The target is a Gcp-like domain-containing protein from Desulfuromonadales.

Target sequence: MTLLAIDTASSAGSIALCRDEKLCGEILFNVHSTHSERLMVGVRQVLADTGTALESVDAFVVVHGPGSFTGLRVGMATAKGLAMATGRPLIGVSSLQTLAMNVAETEYPVCALLDARKKEVYAGLFRMRRMHPVPLASERVIAPADLVRQIKEPMLFVGEGAVVYRSLIEDHLGVQAHFAPWVLNSPRASLAALLALERLRLGETQTPLTLIPAYIRPSEAEITWALKHPGQGS

Starting minibinder: EEFELTEEEKKEIEVWMKQLLELVFEYPRKAGLDDESKEQLFRLLYEIFGELFDLDPDLQDFFFFFLLKLR

In silico complex, binder last:
Amino acid sequence: MTLLAIDTASSAGSIALCRDEKLCGEILFNVHSTHSERLMVGVRQVLADTGTALESVDAFVVVHGPGSFTGLRVGMATAKGLAMATGRPLIGVSSLQTLAMNVAETEYPVCALLDARKKEVYAGLFRMRRMHPVPLASERVIAPADLVRQIKEPMLFVGEGAVVYRSLIEDHLGVQAHFAPWVLNSPRASLAALLALERLRLGETQTPLTLIPAYIRPSEAEITWALKHPGQGS
Amino acid sequence: EEFELTEEEKKEIEVWMKQLLELVFEYPRKAGLDDESKEQLFRLLYEIFGELFDLDPDLQDFFFFFLLKLR
């Protein structure tokens, strides 16, 4: 089974080709904010370098969120366009679960963080069990200060949000805060492909018309605000 | 969330859109698709790109301009 995976949910972009649980080729680029110009060049390069014809791809995997508004739409439209041209199925996977896979061997619970702007993060909390992120809570948008107040045990932080807010996390959690090595803070499309394998085995696939961005519930602060100001939210 | 595209970001998205459309339409040409099937593919791509068109109407104009080049 040949998979082409795309992740452009964060400032890093990644493309991977996997064949029969073998990583045949992978590109990671973290040099521009949008990645839109490099994405199609990277898709062509990965296909060429692996000797893979587009029509031989069995499924497309895309990180569908949470993450960058523009990045998600560029990546999802690319995967949808390729799936539509080939008639092949789609699988959407979580950006936060993909990040957590970078540190899958840890015994600590994992907090995956993406920078959500406006002094907030997209946060996912997981227990890693043999390369499977088991959610400890729903993925959410939250202020980093509020997030760290909820943490009551040693925690391994991973992702660009962990880099951006490292000082705040260390100041609040001290020795309970552990951080992934810097090379593991970028998401990898090969790990998105790995997450998709279980859903492919179950036949839980999507189409260009049914794949939607991962919806993130408003933060507790946003919910509280909305309840006090009915009719002002969009 | 609401956000504003810089001119550089808009140009990068236009390049990406052109490259994706070329790849997608080159693939049907190799498969021998007729003009009606190409039109259906354009309509589906227009629906998929719809969220990006809401960000910046110039992207919609670019999409249709490039469509004319593909005919």
């Amino acid at each position: 089974m040949t998979l082409l995976a795309i992740d452009t949910a964060s400032s890093a972009g990644s493309i991977a080709l996997c064949r029969d649980e073998k990583l045949c080729g992978e590109i990671l680029f973290n040099v521009h904010s949008t990645h839109s110009e490099r994405l199609m060049v990277g898709v062509r390069q990965v296909l060429a370098d692996t000797g893979t014809a587009l029509e031989s791809v069995d499924a497309f995997v895309v990180v569908h969120g949470p993450g960058s508004f523009t990045g998600l739409r560029v990546g999802m439209a690319t995967a949808k366009g390729l799936a539509m041209a080939t008639g092949r199925p789609l699988i959407g996977v979580s950006s936060l679960q993909t990040l957590a896979m970078n540190v899958a061997e840890t015994e600590y619970p994992v907090c995956a963080l993406l920078d959500a702007r406006k002094k907030e993060v997209y946060a996912g909390l997981f227990r890693m069990r043999r390369m499977h992120p088991v959610p400890l809570a729903s993925e959410r948008v939250i202020a980093p200060a509020d997030l760290v107040r909820q943490i009551k045990e040693p925690m391994l932080f991973v992702g660009e949000g962990a880099v951006v807010y490292r000082s705040l996390i260390e100041d609040h959690l001290g020795v309970q805060a552990h951080f992934a090595p810097w090379v593991l803070n970028s998401p990898r499309a090969s790990l998105a492909a790995l997450l998709a394998l279980e859903r492919l085995r179950l036949g839980e696939t999507q189409t260009p018309l049914t794949l939607i961005p991962a919806y993130i519930r408003p933060s507790e602060a946003e919910i509280t605000w909305a309840l006090k100001h009915p009719g002002q939210g969009s | 969330e609401e956000f504003e595209l810089t001119e550089e970001e808009k140009k990068e998205i236009e390049v990406w859109m052109k490259q994706l459309l070329e790849l997608v339409f080159e693939y049907p040409r190799k498969a021998g698709l007729d003009d009606e099937s190409k039109e259906q593919l354009f309509r589906l791509l227009y629906e998929i790109f719809g969220e990006l068109f809401d960000l910046d109407p110039d992207l919609q104009d670019f999409f249709f301009f490039f469509l004319l080049k593909l005919r």

All the structures and effects described here are a model's predictions, plausible but not verified by experiment.

The first trial is F3->L/L5->E, in the binder's opening loop. F3 rests against the target's F69 and T70, while L5 only grazes T70. The variant is predicted to bind about as tightly as the starting design, which remains the baseline. Neither new residue keeps a steady contact, suggesting that this loop contributes little in its starting form.

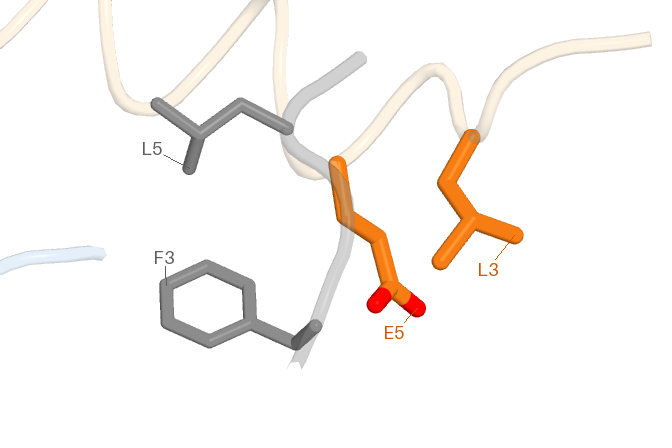
F3->L/L5->E, with old side chains in gray and new ones in orange; target residues, blue in close-ups, are too distant to appear here. Each close-up shows one of several predicted models, with close polar atoms joined by dashes; the text counts only contacts that most of the models share.

Next comes L52->E/L55->V, in the binder's second helix, where L52 leans on the target's R73 and L55 on its F69. Versus the baseline, this is probably the weaker binder in the model, and it is dropped. No reliable pose emerges, so contacts cannot explain the loss, though a charge and a shorter side chain may replace leucine's packing poorly.

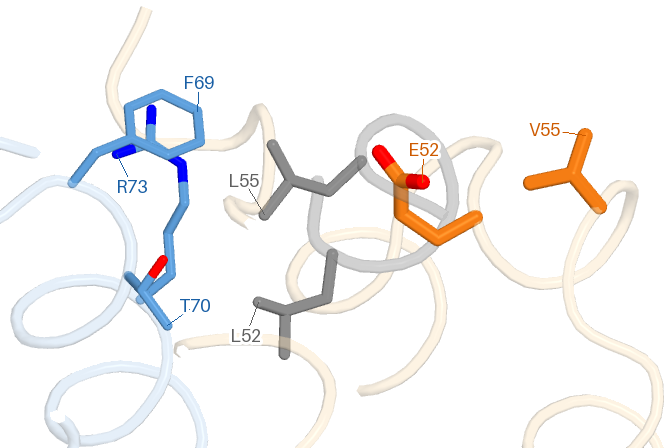
L52->E/L55->V laid onto the baseline's pose, beside target residues F69, T70 and R73.

The third trial is E12->R/E51->R/L55->Q. The binder's E12 hydrogen-bonds to the target's T34 and S36 but sits near the like charge of its E37. E51 forms a salt bridge with target R73, and L55 touches target F69. The prediction comes out worse, and the baseline stays. The variant's placement is uncertain. Putting arginine opposite R73 could turn attraction into repulsion, but any of the changes might be responsible.

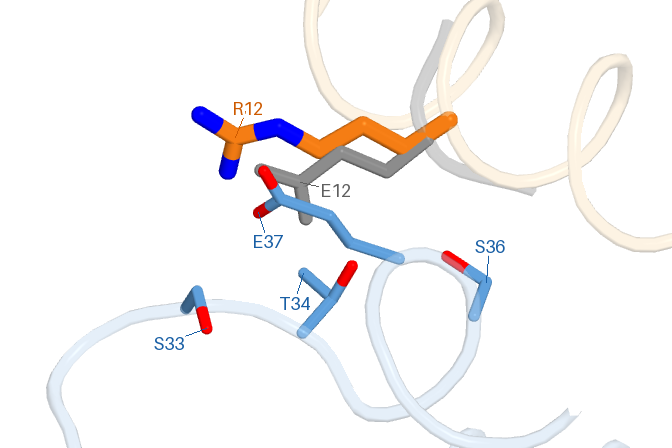
E12->R with target residues S33, T34, S36 and E37.

The fourth trial, L23->F, replaces a first-helix leucine lying against the target's M40 and L82. The modelled interface is plausibly more stable, and the variant becomes the baseline. Phenylalanine keeps both partners and also reaches the target's R44 and L54. The larger ring seems to fill a mostly nonpolar patch more completely, outweighing the loss of binder E12's bond to target S36 and binder W16's contact with M40.

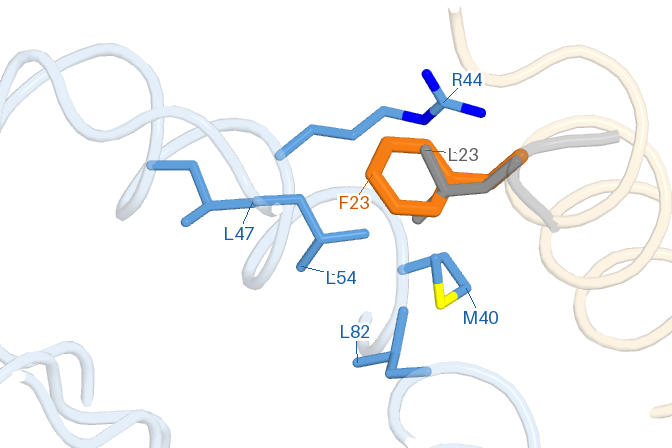
L23->F among target residues M40, R44, L47, L54 and L82.

The fifth trial, Q19->I/I48->W, alters both helices. Q19 touches the target's M40, and I48 sits against its A77 and K80. Predicted binding goes down sharply, so neither change is kept. I19 still meets M40, while W48 trades K80 for the target's R73, M76 and P213. Tryptophan may be too bulky for the helix to seat well, although its effect is not isolated.

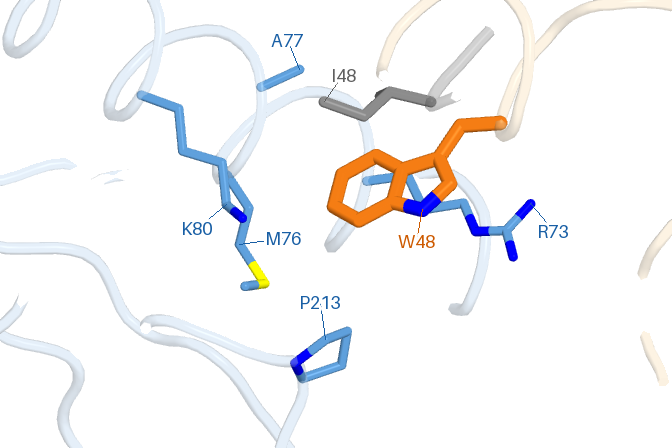
I48->W with target residues R73, M76, A77, K80 and P213, the old binder overlaid on the new pose.

The sixth trial is E12->S/I13->L/I48->V. In the baseline, E12 bonds to the target's T34 and lies against its acidic E37, I13 brushes its S36 and T70, and I48 meets its A77 and K80. This variant is predicted to bind more tightly and becomes the new baseline.

S12 now hydrogen-bonds to the target backbone at T34 and E37, L13 settles onto T70, and V48 keeps isoleucine's partners. Removing a repulsion while preserving hydrogen bonding is an appealing explanation, but the credit belongs to the set.

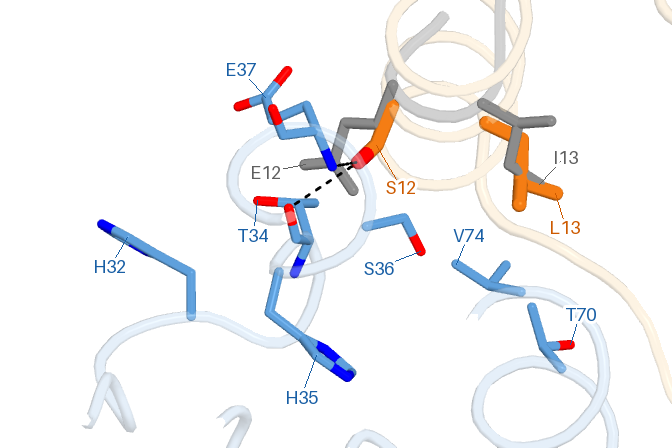
E12->S and I13->L near target residues including T34, S36, E37 and T70.

The seventh trial is W16->F. This first-helix tryptophan contacts the target's S36, V74 and A77 and hydrogen-bonds to its T78. The model rates the variant as probably an equally good binder, and the baseline keeps W16. Phenylalanine gives up A77 and the hydrogen bond but picks up target M40, while binder L20 now reaches A77. Redistributed packing apparently makes up for the missing bond.

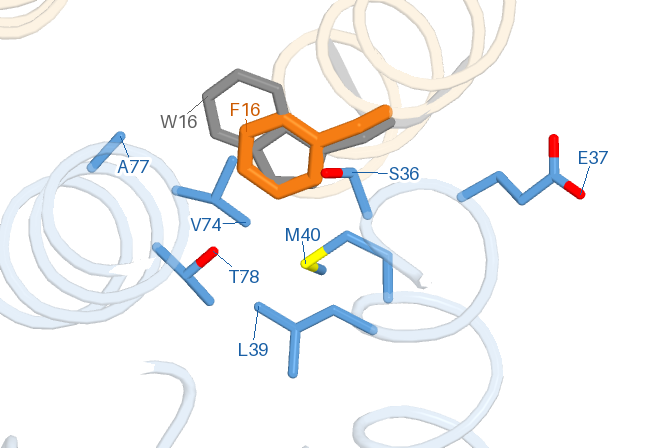
W16->F with target residues including S36, M40, V74, A77 and T78.

The eighth trial, V15->I, enlarges the neighboring binder residue, which touches the target's E37. The computed result is equivalent to the baseline, so valine stays. Isoleucine meets only that same glutamate, and its extra carbon seems to find nothing useful to cover.

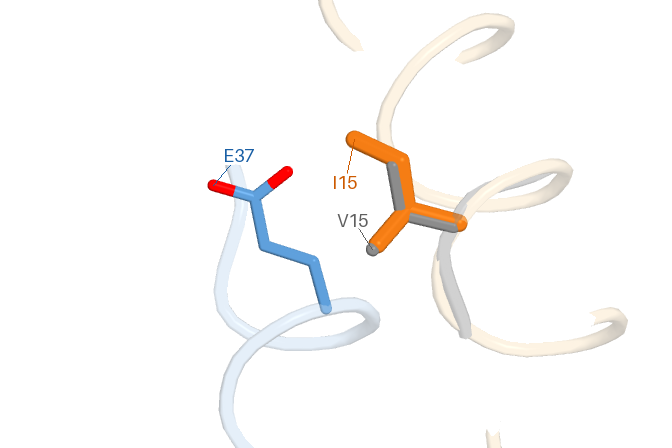
V15->I beside the target's E37.

The ninth trial is Q40->W/L52->H, both in the second helix. Q40 touches the target's M84, and L52 lies across its T70 and R73. The predicted interface is much less stable, and the pair is discarded. W40 spreads over the target's K80, M84, P208 and L209, but H52 has no lasting contact, and binder V48 and F49 both leave target A77. New packing at one end of the helix evidently may not repay losses farther along it.

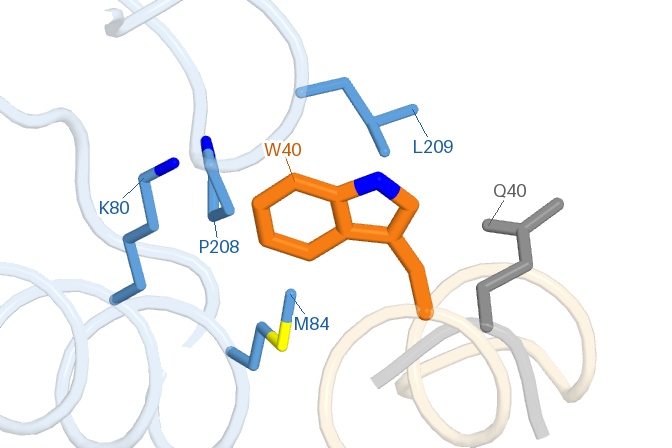
Q40->W with target residues K80, M84, P208 and L209, the old binder overlaid on the new pose.

The tenth trial is F3->Y/W16->H/V48->I. F3 currently meets the target's F69 and A221, W16 holds its site around target V74 and T78, and V48 faces target A77 and K80. Expected binding goes down, leaving the baseline unchanged. Y3 touches only F69, H16 keeps the T78 bond but exchanges A77 for target L39, and I48 retains valine's partners. Since phenylalanine is tolerated at 16, a broad nonpolar ring may matter more there than the bond, though I48 could also contribute.

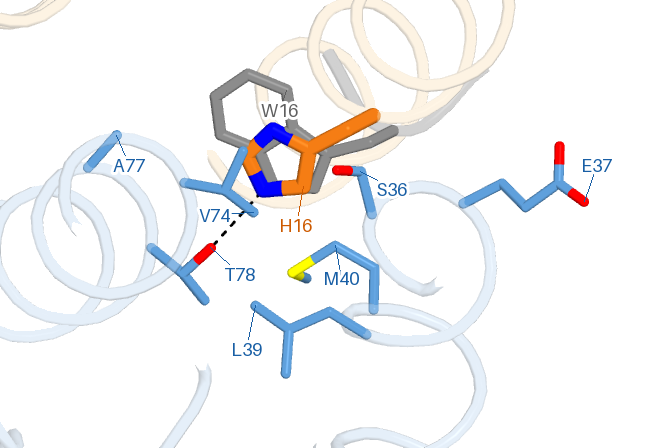
W16->H with target residues including S36, L39, V74, A77 and T78.

The eleventh trial is L5->F/Q40->P/L44->D. L5 skims the target's T70, Q40 contacts its M84, and L44 rests on its K80 and P208. The variant is predicted to bind less tightly than the baseline and is set aside. F5 gains a hold on T70, P40 loses touch with the target, and D44 shifts to M84. Proline and aspartate are both poor helix formers, so the cost may lie in the second helix itself.

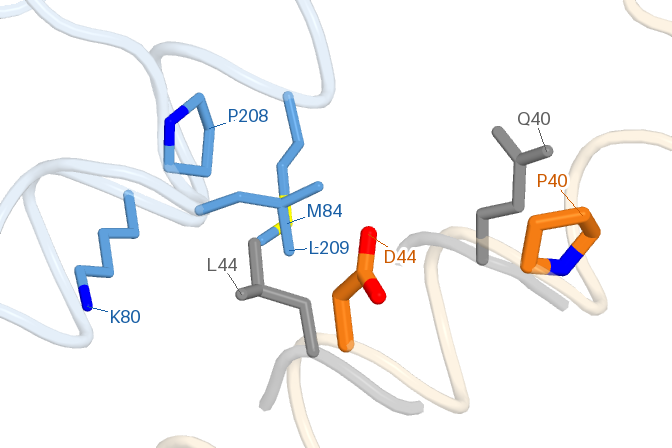
L44->D and Q40->P with target residues K80, M84, P208 and L209.

The twelfth trial, V24->F/E26->L, falls at the end of the first helix. V24 sits against the target's G81 and A85, and E26 forms a salt bridge with its R44. Versus the baseline, this is predicted to be a far weaker binder, and it is not kept. F24 adds target L82, but L26 makes no stable contact and binder L20 loses target T78. Crowding by the ring and the missing salt bridge are both plausible causes.

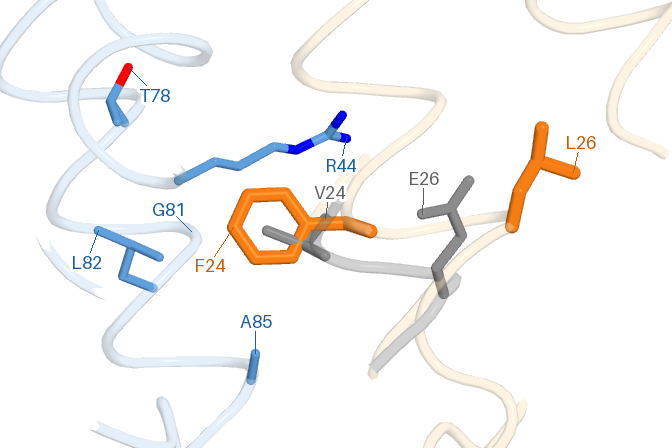
V24->F/E26->L with target residues R44, T78, G81, L82 and A85.

The thirteenth trial is F3->Y/L44->K. F3 lies against the target's F69 and A221, and L44 against its K80 and P208. The prediction comes out better, and both changes enter the baseline.

Y3 contacts the target's F69, E222 and W225 and hydrogen-bonds to E222, while K44 lies on target M84. Elsewhere, binder F23 reaches target L47, and binder Y27 bonds to the backbone of target A85. Tyrosine's hydroxyl may help anchor the loop, but the same change makes no such bond in the tenth trial, so any benefit seems to depend on context.

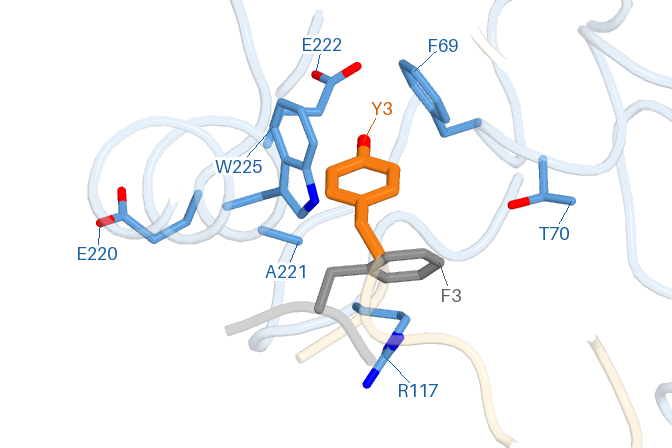
F3->Y with target residues including F69, A221, E222 and W225.

The fourteenth trial is L5->Y/E39->D/V48->I. L5 hardly reaches the target's T70, E39 has no regular partner, and V48 fits against the target's A77, K80 and M84. The modelled interface is far less stable, so the baseline holds. Y5 makes only glancing contact, D39 makes no steady one, and I48 loses A77. The binder's recently gained links to target L47 and the A85 backbone also disappear. Slightly more bulk at 48 might disturb the fit, but the contacts do not clearly explain so large a drop.

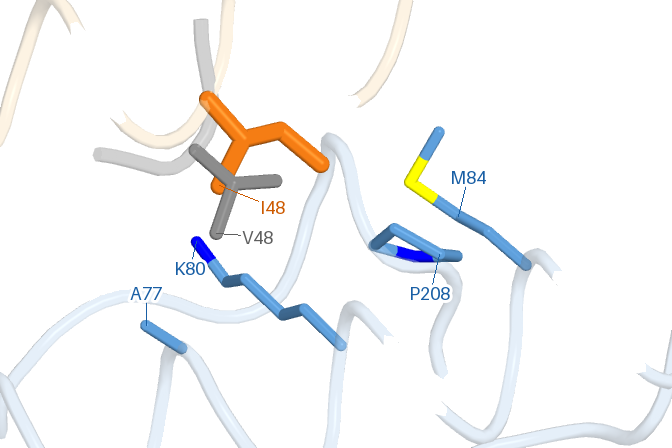
V48->I with target residues A77, K80, M84 and P208.

The fifteenth trial is W16->Y/F23->L/R29->E. W16 touches the target's S36, V74, A77 and T78, F23 covers the patch around its M40 and L82, and R29, in the connecting loop, grazes its E55 and A85. Predicted binding falls steeply, and none of the changes is kept. There is no trustworthy pose to inspect. Undoing the earlier gain at 23 probably contributes, with the other changes playing an unknown part.

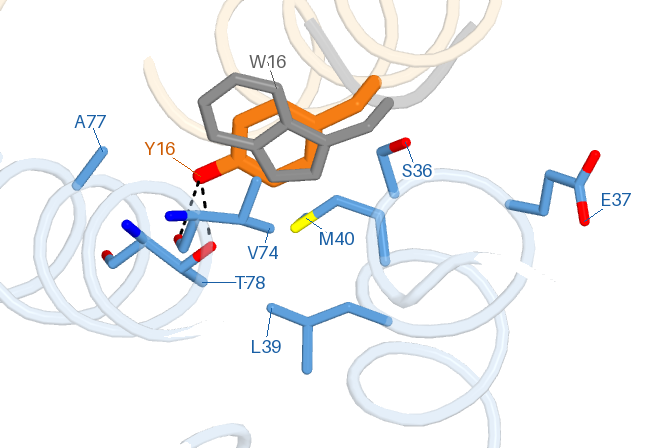
W16->Y with target residues including S36, V74, A77 and T78.

The sixteenth trial is W16->F/L52->E. W16 occupies the same site, and L52 rests on the target's R73 and V74. The variant is predicted to bind much less tightly than the baseline and is dropped. The pose shifts: F16 still packs around V74, but E52 forms a salt bridge with target K80, and binder S12 and Y27 lose their bonds to the target backbone. W16->F alone is neutral on an earlier baseline, which points to glutamate as a poor substitute for leucine's nonpolar surface.

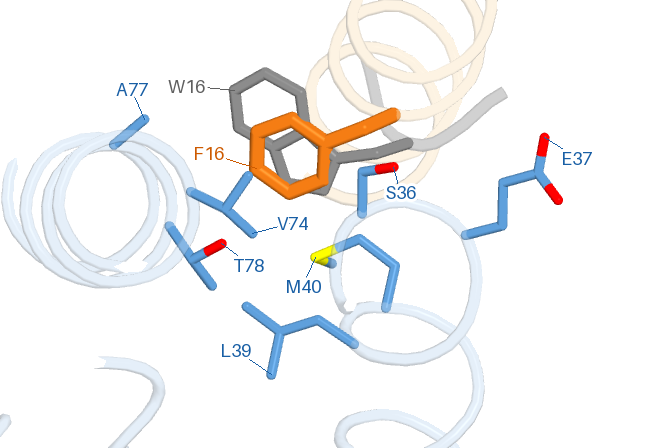
W16->F with target residues including S36, M40, V74 and A77.

The best design is therefore the one from the thirteenth trial. It carries F3->Y/E12->S/I13->L/L23->F/L44->K/I48->V and is predicted to bind far better than the start.

Final sequence: EEYELTEEEKKSLEVWMKQLLEFVFEYPRKAGLDDESKEQLFRKLYEVFGELFDLDPDLQDFFFFFLLKLR

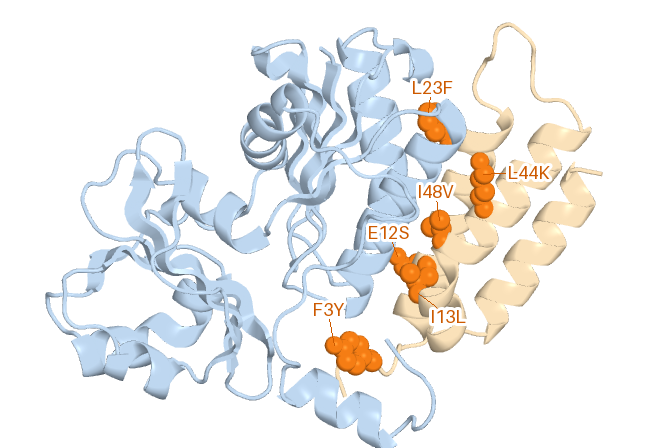
The final complex, with the target in pale blue, the binder in pale orange and side chains that differ from the start as orange spheres.

Against this target, the predictions favor two helices presenting a closely fitted, mostly nonpolar face. The clearest preference is phenylalanine at binder position 23, against the target's M40, L54 and L82, the only gain traced to a single change. Binder position 16 accepts tryptophan or phenylalanine, with L20 packing nearby. On the second helix, the favored designs have a compact valine at 48 over target A77 and leucine at 52 against target R73, which also pairs with binder E51.

Around that core, the predictions favor serine at binder position 12 near the target's acidic E37, leucine at 13, and tyrosine at 3 together with lysine at 44, though each is supported only in combination. With the same caveat, they argue against polar or charged residues at 52, extra bulk at 24 or 48, removing the salt bridges at 26 and 51, and poor helix formers at 40 and 44.